# Editing a nanobody against a Pam3 gp18-like baseplate protein

The target was a protein from Pseudomonadota that contains a cyanophage baseplate Pam3 plug gp18 domain. The sequence used may cover only one domain of it.

Target sequence: MLIVPLQAIPNQTVTVTLNGQVCQIDVYQTIGGLFVDLYVSNTLIIGGVIAETNNRIVRSAYLGFQGDLAFIDDQSGDEDPYYTGLGTRWNLAYLTPDELAA

Starting nanobody (VHH): EVQLLESGGGEVQPGGSLRLSCAASGFTFSNWYMSWYRQAPGKQREWVSYISKGGSTDYAESVKGRFTISRDNAKNTLYLQMSSLRAEDTAVYYCAKDQRINDDPGFLLIADVWGQGTLVTVKP

Folding the sequences together gives this model.
């Protein structure tokens, strides 16, 4: 899996190429949780997804995204991400199509 | 820095036994799923076994009943006891720290960090 670099700030946009897909990832903290929007080639794939540790963000192949995204908790594997720990405790991982098929 | 160091590989005759060890550092060993993988020459790396943080185990069908995975959380060490070894067990064996990803149904294990491997050779 590939780690998408994030900063420990409440609102950010990251541009990254994942499996040949030019992605924009918006990561933003709210009172209700940390949320993710994903664009591929300027097209919204999915938006307003609450980040839950170990949960796949896109899940559906019908959305046209190859692979998936998930937050991992490097300390316990159980706590959901919060912005102050982004890039250290909580890392956004890209899961390749081959990894998901295994 | 997470490190995994495999040892215990070597040459053995068919039907023999070996015990592999994996010394872990740089993370809280007891909190993580751990796995063994192997790679035979010219083949893709394949999963051999996992052990959960709670001690639950599962095995690839090809090694079930012959291999036993275990962990010693006090020593930060993962083990693979191999018995009834066959020529097809010849491979480089890798220890892995796994990320557990929820799936529907069940879960996936995705190796986060790999060891450098230890060679097991079963002579013809």
């Amino acid at each position: 899996m590939l780690i998408v670099p994030l900063q420990a700030i409440p609102n950010q946009t990251v541009t990254v190429t994942l499996n040949g897909q030019v992605c924009q990832i918006d990561v933003y903290q709210t009172i209700g949780g940390l949320f993710v929007d994903l664009y591929v080639s300027n097209t919204l794939i999915i938006g307003g997804v609450i980040a839950e540790t170990n949960n796949r963000i896109v899940r559906s192949a019908y959305l046209g995204f190859q692979g998936d995204l998930a937050f991992i908790d490097d300390q316990s594997g159980d706590e959901d991400p919060y912005y102050t720990g982004l890039g250290t405790r909580w890392n956004l991982a890209y899961l390749t199509p081959d990894e998901l098929a295994a | 820095e997470v490190q995994l160091l495999e040892s215990g590989g070597g040459e053995v005759q068919p039907g023999g036994s070996l015990r592999l060890s994996c010394a872990a550092s740089g993370f809280t060993f007891s909190n993580w799923y751990m796995s063994w993988y192997r790679q035979a020459p010219g083949k893709q790396r394949e999963w051999v076994s996992y052990i959960s943080k709670g001690g639950s185990t599962d095995y690839a069908e090809s090694v079930k009943g012959r291999f036993t995975i275990s962990r010693d959380n006090a020593k930060n060490t993962l083990y693979l006891q191999m018995s009834s070894l066959r020529a097809e067990d010849t491979a480089v064996y890798y220890c892995a720290k796994d990320q557990r990803i929820n799936d529907d149904p069940g879960f996936l294990l995705i190796a986060d960090v790999w060891g450098q491997g230890t060679l097991v050779t079963v002579k013809p």

Residues are numbered sequentially along each chain, without an antibody numbering scheme. Nothing was measured experimentally: all structures and binding effects are computational predictions.

The site on the target had a nonpolar patch formed by Met1 and the strand residues Ala70, Ile72 and Leu95. Around it lay a polar loop carrying Asn54, Asn55 and Arg56, another loop running from Asp74 to Gly77, and a helix bearing Glu99 and Leu100. The starting nanobody met the Asp74 loop with its first binding loop, CDR1, and covered much of the rest with CDR3.

Each variant was made from the best design so far, called the parent, and compared with it. Edited residues always belong to the nanobody.

## Ala111→Val

This edit was predicted to be harmless, with no real gain either, and the parent stayed. Neither alanine nor valine at this CDR3 position made a consistent contact with the target, which probably explains why the extra bulk mattered so little.

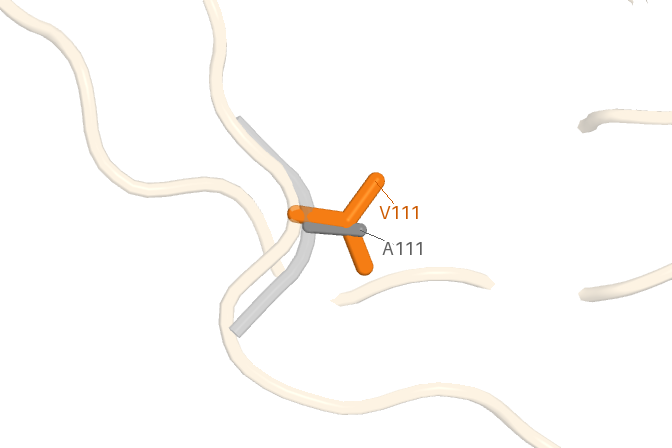
Ala111→Val, with no target residue near enough to draw; close-ups show the old side chain in gray, the new one in orange and target residues in blue. Each close-up shows one of several predicted models, with close polar atoms joined by dashes; a bond that most other predictions lack is treated as absent in the text.

## Trp32→Lys + Leu108→Trp

The pair was predicted to be very harmful and was dropped. In the parent, Trp32 lay against the target's Asp74, and Leu108 against the target's Leu100. The variant could not be placed reliably on the target. Lysine might seem a natural partner for aspartate, but it gives up a broad ring surface, while tryptophan at 108 may have crowded the helix. Either edit could have been responsible.

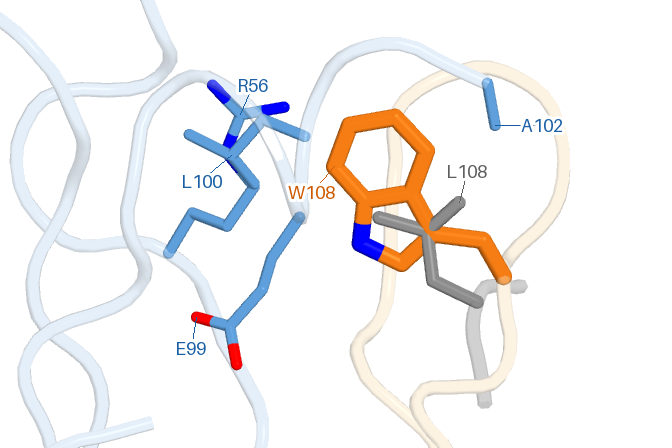
Leu108→Trp beside the target's Arg56, Glu99, Leu100 and Ala102.

## Ile110→Phe

Phenylalanine here was predicted to be very harmful, so isoleucine stayed. Ile110 had nestled against the target's Met1, Leu95 and Glu99, whereas the variant had no dependable binding geometry. Both side chains are hydrophobic, so shape was the likelier problem: a large, flat ring may not fit a space suited to a compact, branched group.

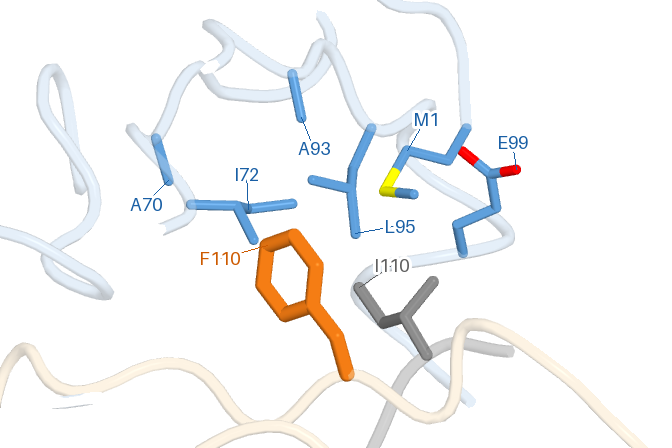
Ile110→Phe among the target's Met1, Ile72, Leu95 and Glu99.

## Lys53→Thr + Asp103→Thr

Together these edits were predicted to be harmful, and neither was kept. The nanobody's Lys53, in CDR2, had only grazed the target's Ser76, while Asp103 in CDR3 formed a salt bridge with the target's Arg56. The variant's placement was uncertain. Removing two charges may have disturbed the approach to the target's polar loops, but the cost could not be assigned to either edit.

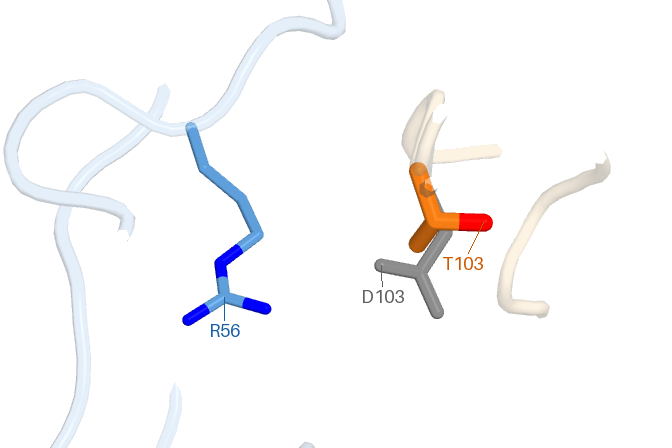
Asp103→Thr next to the target's Arg56.

## Gln99→Phe + Arg100→Lys

This combination was predicted to be helpful, and it became the parent. Phe99 rested on the target's Met1 and Ile72, as glutamine had, and Lys100 brushed the target's Asn54 as lightly as arginine had. Elsewhere, Ile110 lost its contact with the target's Leu95.

A plausible reading is that a hydrophobic ring suited methionine and isoleucine better than a polar amide, which is costly to bury without hydrogen-bond partners. The two edits arrived together, however, so their shares remained unknown.

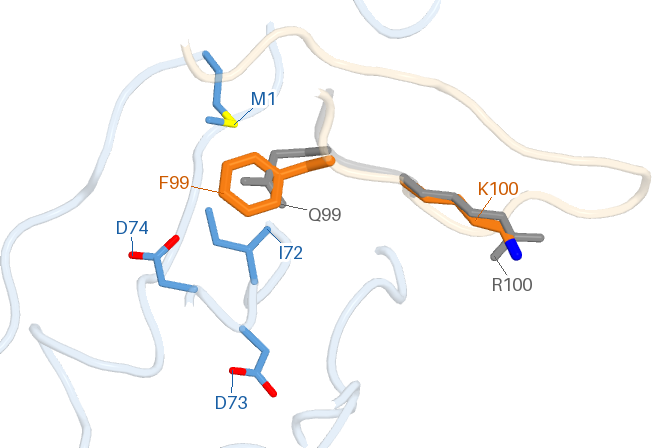
Gln99→Phe + Arg100→Lys with the target's Met1, Ile72, Asp73 and Asp74.

## Ile101→Pro

Proline was predicted to be very helpful and was carried forward. Ile101 had touched the target's Arg56 and Leu95; Pro101 touched only Arg56, and the nanobody shifted on the site. In CDR1, Phe27 now lay against the target's Gln75, Thr28 formed a backbone-to-backbone hydrogen bond with that residue, and Asn31 bonded to the backbone of the target's Ser76. In exchange, Trp32 lost contact with that serine, and two salt bridges disappeared: Lys53 to the target's Asp78, and Asp103 to the target's Arg56.

Proline restricts the backbone, so it may have held CDR3 in a shape that seated CDR1 better. Those salt bridges were evidently dispensable in this arrangement.

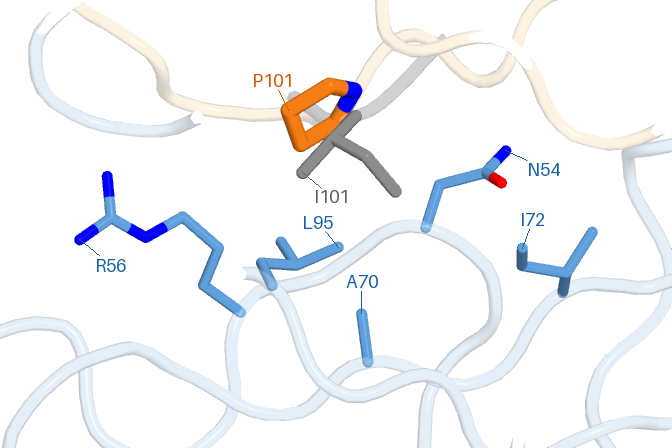
Ile101→Pro near the target's Asn54, Arg56, Ile72 and Leu95.

## Trp32→His + Leu108→Gln

These edits were predicted to be very harmful and were discarded. Trp32 had spread across the target's Ile72, Asp73, Asp74 and Gly77 and hydrogen-bonded to the backbone of its Gln75. His32 kept the Asp74 contact and bonded to the Asp73 backbone instead. At 108, glutamine traded leucine's contact with the target's Leu100 for a hydrogen bond to the backbone of its Glu99.

The nanobody also moved, losing the contacts that Phe27, Thr28 and Asn31 had just gained. The new hydrogen bonds apparently did not repay the lost packing and the disturbance to CDR1.

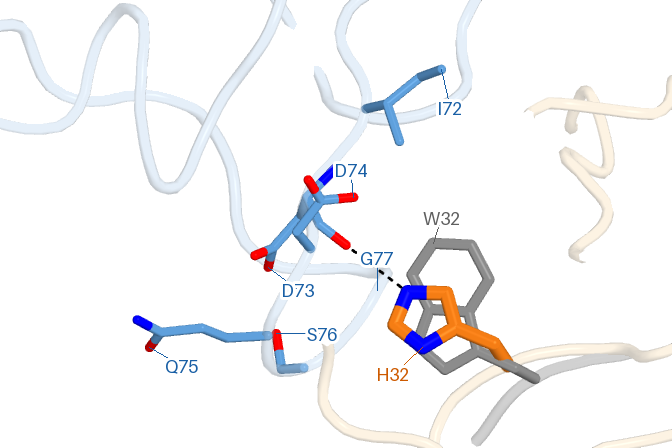
Trp32→His beside the target's stretch from Ile72 to Gly77.

## Asp58→Asn + Ala111→Val

The variant was predicted to be harmless but no improvement, leaving the parent in place. Position 58 in CDR2 had no lasting contact with the target, whether charged or neutral. At 111, alanine and valine alike only skimmed the target's Met1, so both edits seemed peripheral to the interface.

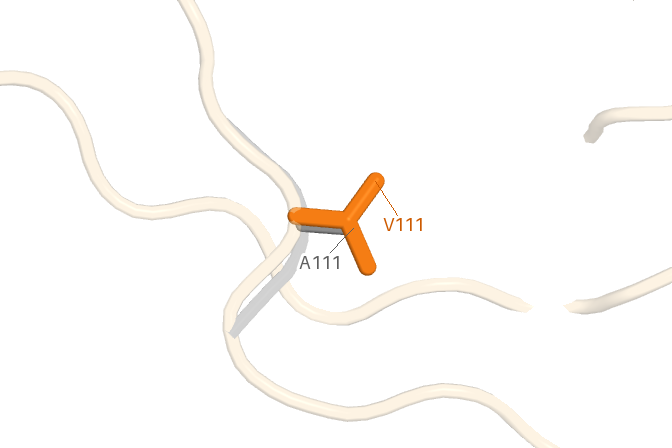
Ala111→Val, with no target residue close enough to be shown.

## Pro105→Arg

Arginine at 105 was predicted to be very harmful and was rejected. Pro105 had made no stable contact with the target, yet the variant lacked a reliable bound arrangement. The contacts did not explain this. Proline may have supported the shape of CDR3, or the long, charged replacement may have been hard to accommodate.

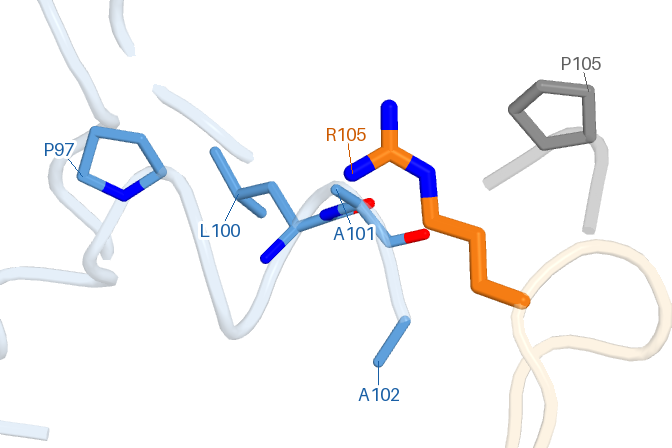
Pro105→Arg, overlaid on the parent's pose, with the target's Pro97, Leu100, Ala101 and Ala102.

## Lys100→Arg + Asn102→Asp

Predicted to be very harmful, this pair went no further. Lys100 had scarcely reached the target's Asn54. Asn102 had pressed against that residue, joined it in a backbone-to-backbone hydrogen bond, and also bonded to the target's Asn55. No trustworthy geometry emerged for the variant.

Arginine had been present in the starting design, making Asp102 the stronger suspect, though it was not tested alone. Aspartate resembles asparagine in shape but adds a negative charge and cannot donate a side-chain hydrogen bond.

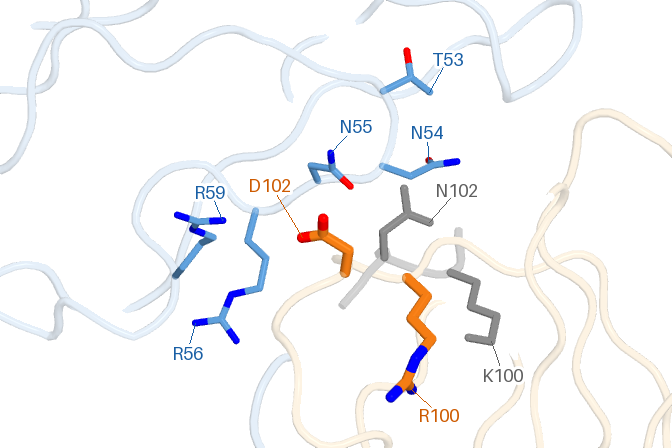
Lys100→Arg + Asn102→Asp by the target's Asn54, Asn55, Arg56 and Arg59.

## Phe27→His + Asn102→His

The two histidines were predicted to be very harmful, and the parent was retained. Phe27 had leaned on the target's Gln75, and Asn102 had engaged its Asn54 and Asn55. The variant's contacts could not be modelled with confidence. A second setback involving position 102 suggested that its small, neutral amide mattered, although the more polar ring at 27 could also have contributed.

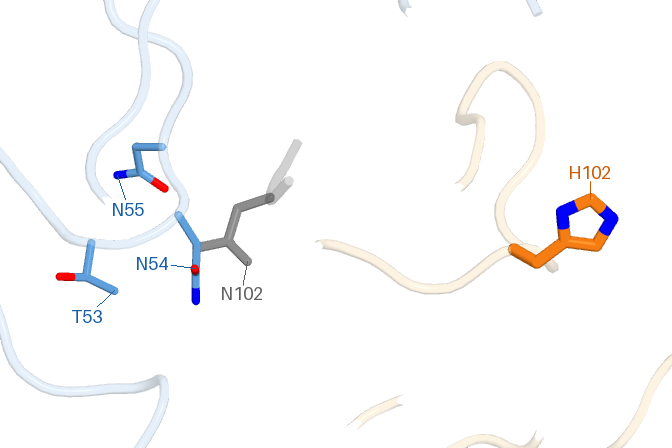
Asn102→His, overlaid on the parent's pose, with the target's Thr53, Asn54 and Asn55.

## Asn31→His + Leu108→Asn

This pairing was predicted to be very harmful and was set aside. Asn31 had hydrogen-bonded to the backbone of the target's Ser76, and Leu108 had sat against the target's Leu100. The variant found no convincing position. Histidine may have misplaced the hydrogen-bond donor, and asparagine is a poor partner for leucine, but the two effects could not be separated.

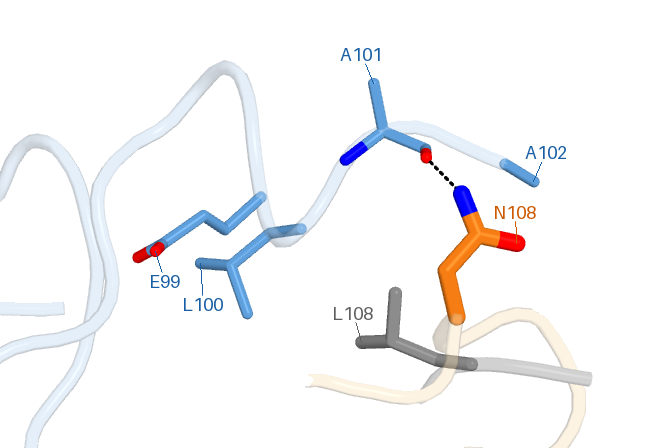
Leu108→Asn alongside the target's Glu99, Leu100, Ala101 and Ala102.

## Asp98→Glu

Lengthening this side chain was predicted to be harmless and essentially neutral, so the parent stood. Neither residue engaged the target consistently. Keeping the charge while adding one methylene group probably left CDR3 much as it was.

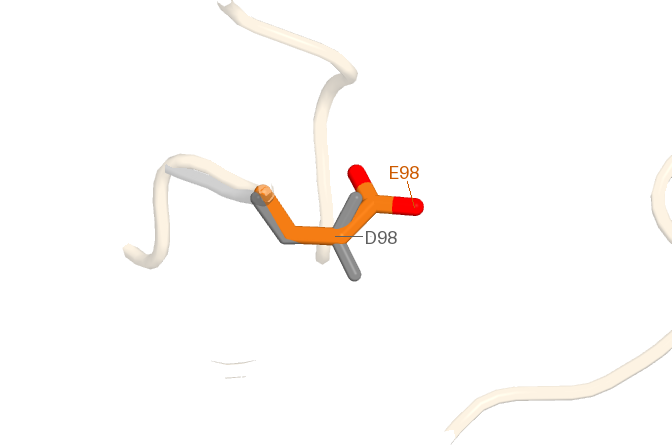
Asp98→Glu, with no target residue within drawing distance.

## Trp32→Phe + Ala111→Val

These edits were predicted to be helpful, and both passed into the new parent. Of tryptophan's contacts along the target's Ile72 to Gly77, Phe32 retained only Asp74. Val111 lightly brushed the target's Glu99 as well as its Met1. Meanwhile, Phe27's packing and Thr28's backbone-to-backbone bond moved from the target's Gln75 to its Asp74. Thr28 gained another bond to the Gln75 backbone, and the nanobody's Lys97 lost one to the Asp74 backbone.

Since valine at 111 had twice made little difference, the smaller ring may have let CDR1 settle more favorably. That remained an inference, because Phe32 was never tried alone.

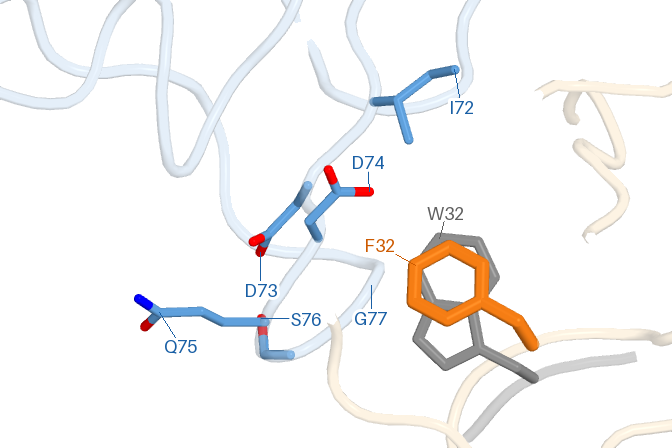
Trp32→Phe with the target's residues Ile72 through Gly77.

## Asn31→Gln

Glutamine was predicted to be very harmful and was not adopted. Asn31 had lain against the target's Ser76 and hydrogen-bonded to the backbone of both Gln75 and Ser76. The variant could not be positioned with any certainty. Glutamine carries the same amide one carbon farther out, which suggests that these bonds depended on precise reach.

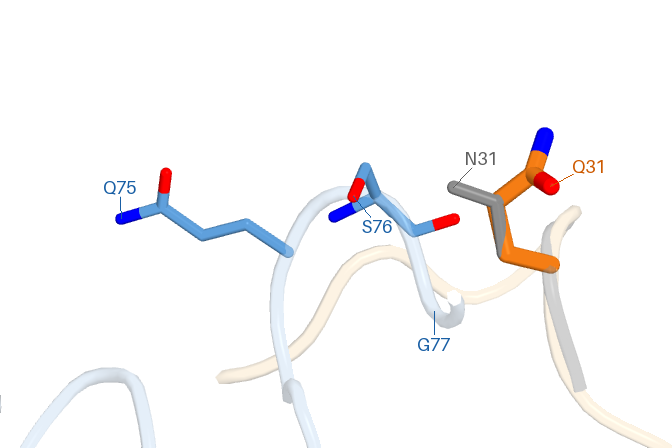
Asn31→Gln, overlaid on the parent's pose, with the target's Gln75, Ser76 and Gly77.

## Phe99→Val + Asp112→Trp

The combined change was predicted to be very harmful, and the parent remained. Phe99 had by now covered the target's Met1, Asn54, Ala70, Ile72 and Leu95. Asp112 had touched the target's Met1 while sitting near the like charge of its Asp74. The variant gave no reliable complex. Any relief from charge repulsion may have been outweighed by valine underfilling the nonpolar patch, tryptophan crowding its edge, or both.

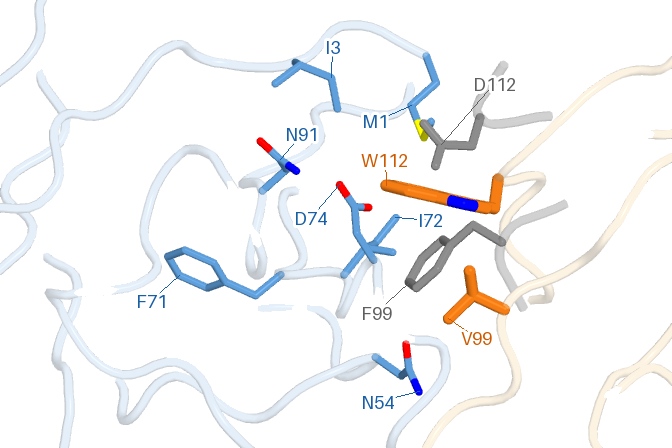
Phe99→Val + Asp112→Trp with target residues including Met1, Asn54, Ile72 and Asp74.

## The resulting design

The best design carried Trp32→Phe + Gln99→Phe + Arg100→Lys + Ile101→Pro + Ala111→Val. It was predicted to be far better than the starting nanobody, and its interface was modelled with confidence.

Final sequence: EVQLLESGGGEVQPGGSLRLSCAASGFTFSNFYMSWYRQAPGKQREWVSYISKGGSTDYAESVKGRFTISRDNAKNTLYLQMSSLRAEDTAVYYCAKDFKPNDDPGFLLIVDVWGQGTLVTVKP

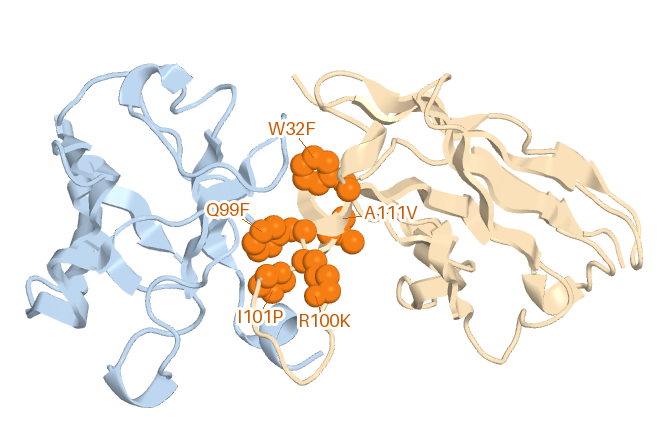
The whole final complex, with the target in pale blue, the nanobody in pale orange and side chains that differ from the start as orange spheres.

## What this target wants from a binder

Over the target's nonpolar surface, the predictions favored hydrophobic side chains of suitable shape. The nanobody's aromatic Phe99 covered the central patch, its branched Ile110 met the target's Met1 and Leu95, and its Leu108 met the target's Leu100 and Ala102.

At the polar loops, they favored short, neutral amides and hydrogen bonds to backbone. Asn31 held the target's Gln75 and Ser76, and Asn102 held its Asn54 and Asn55. The target's Asp74 received packing from Phe27 and Phe32, a backbone bond from Thr28 and a salt bridge from Lys97. Prolines were favored at nanobody positions 101 and 105, perhaps for the shape they gave CDR3.

The clearest edits to avoid, each predicted to be very harmful alone, were Ile110→Phe, Asn31→Gln and Pro105→Arg. Paired edits argued less directly against lysine or histidine at 32, polar or oversized residues at 108, replacing Asn102, and shrinking Phe99 while enlarging Asp112. Conservative edits at 58, 98 and 111 were tolerated, but offered little predicted gain of their own.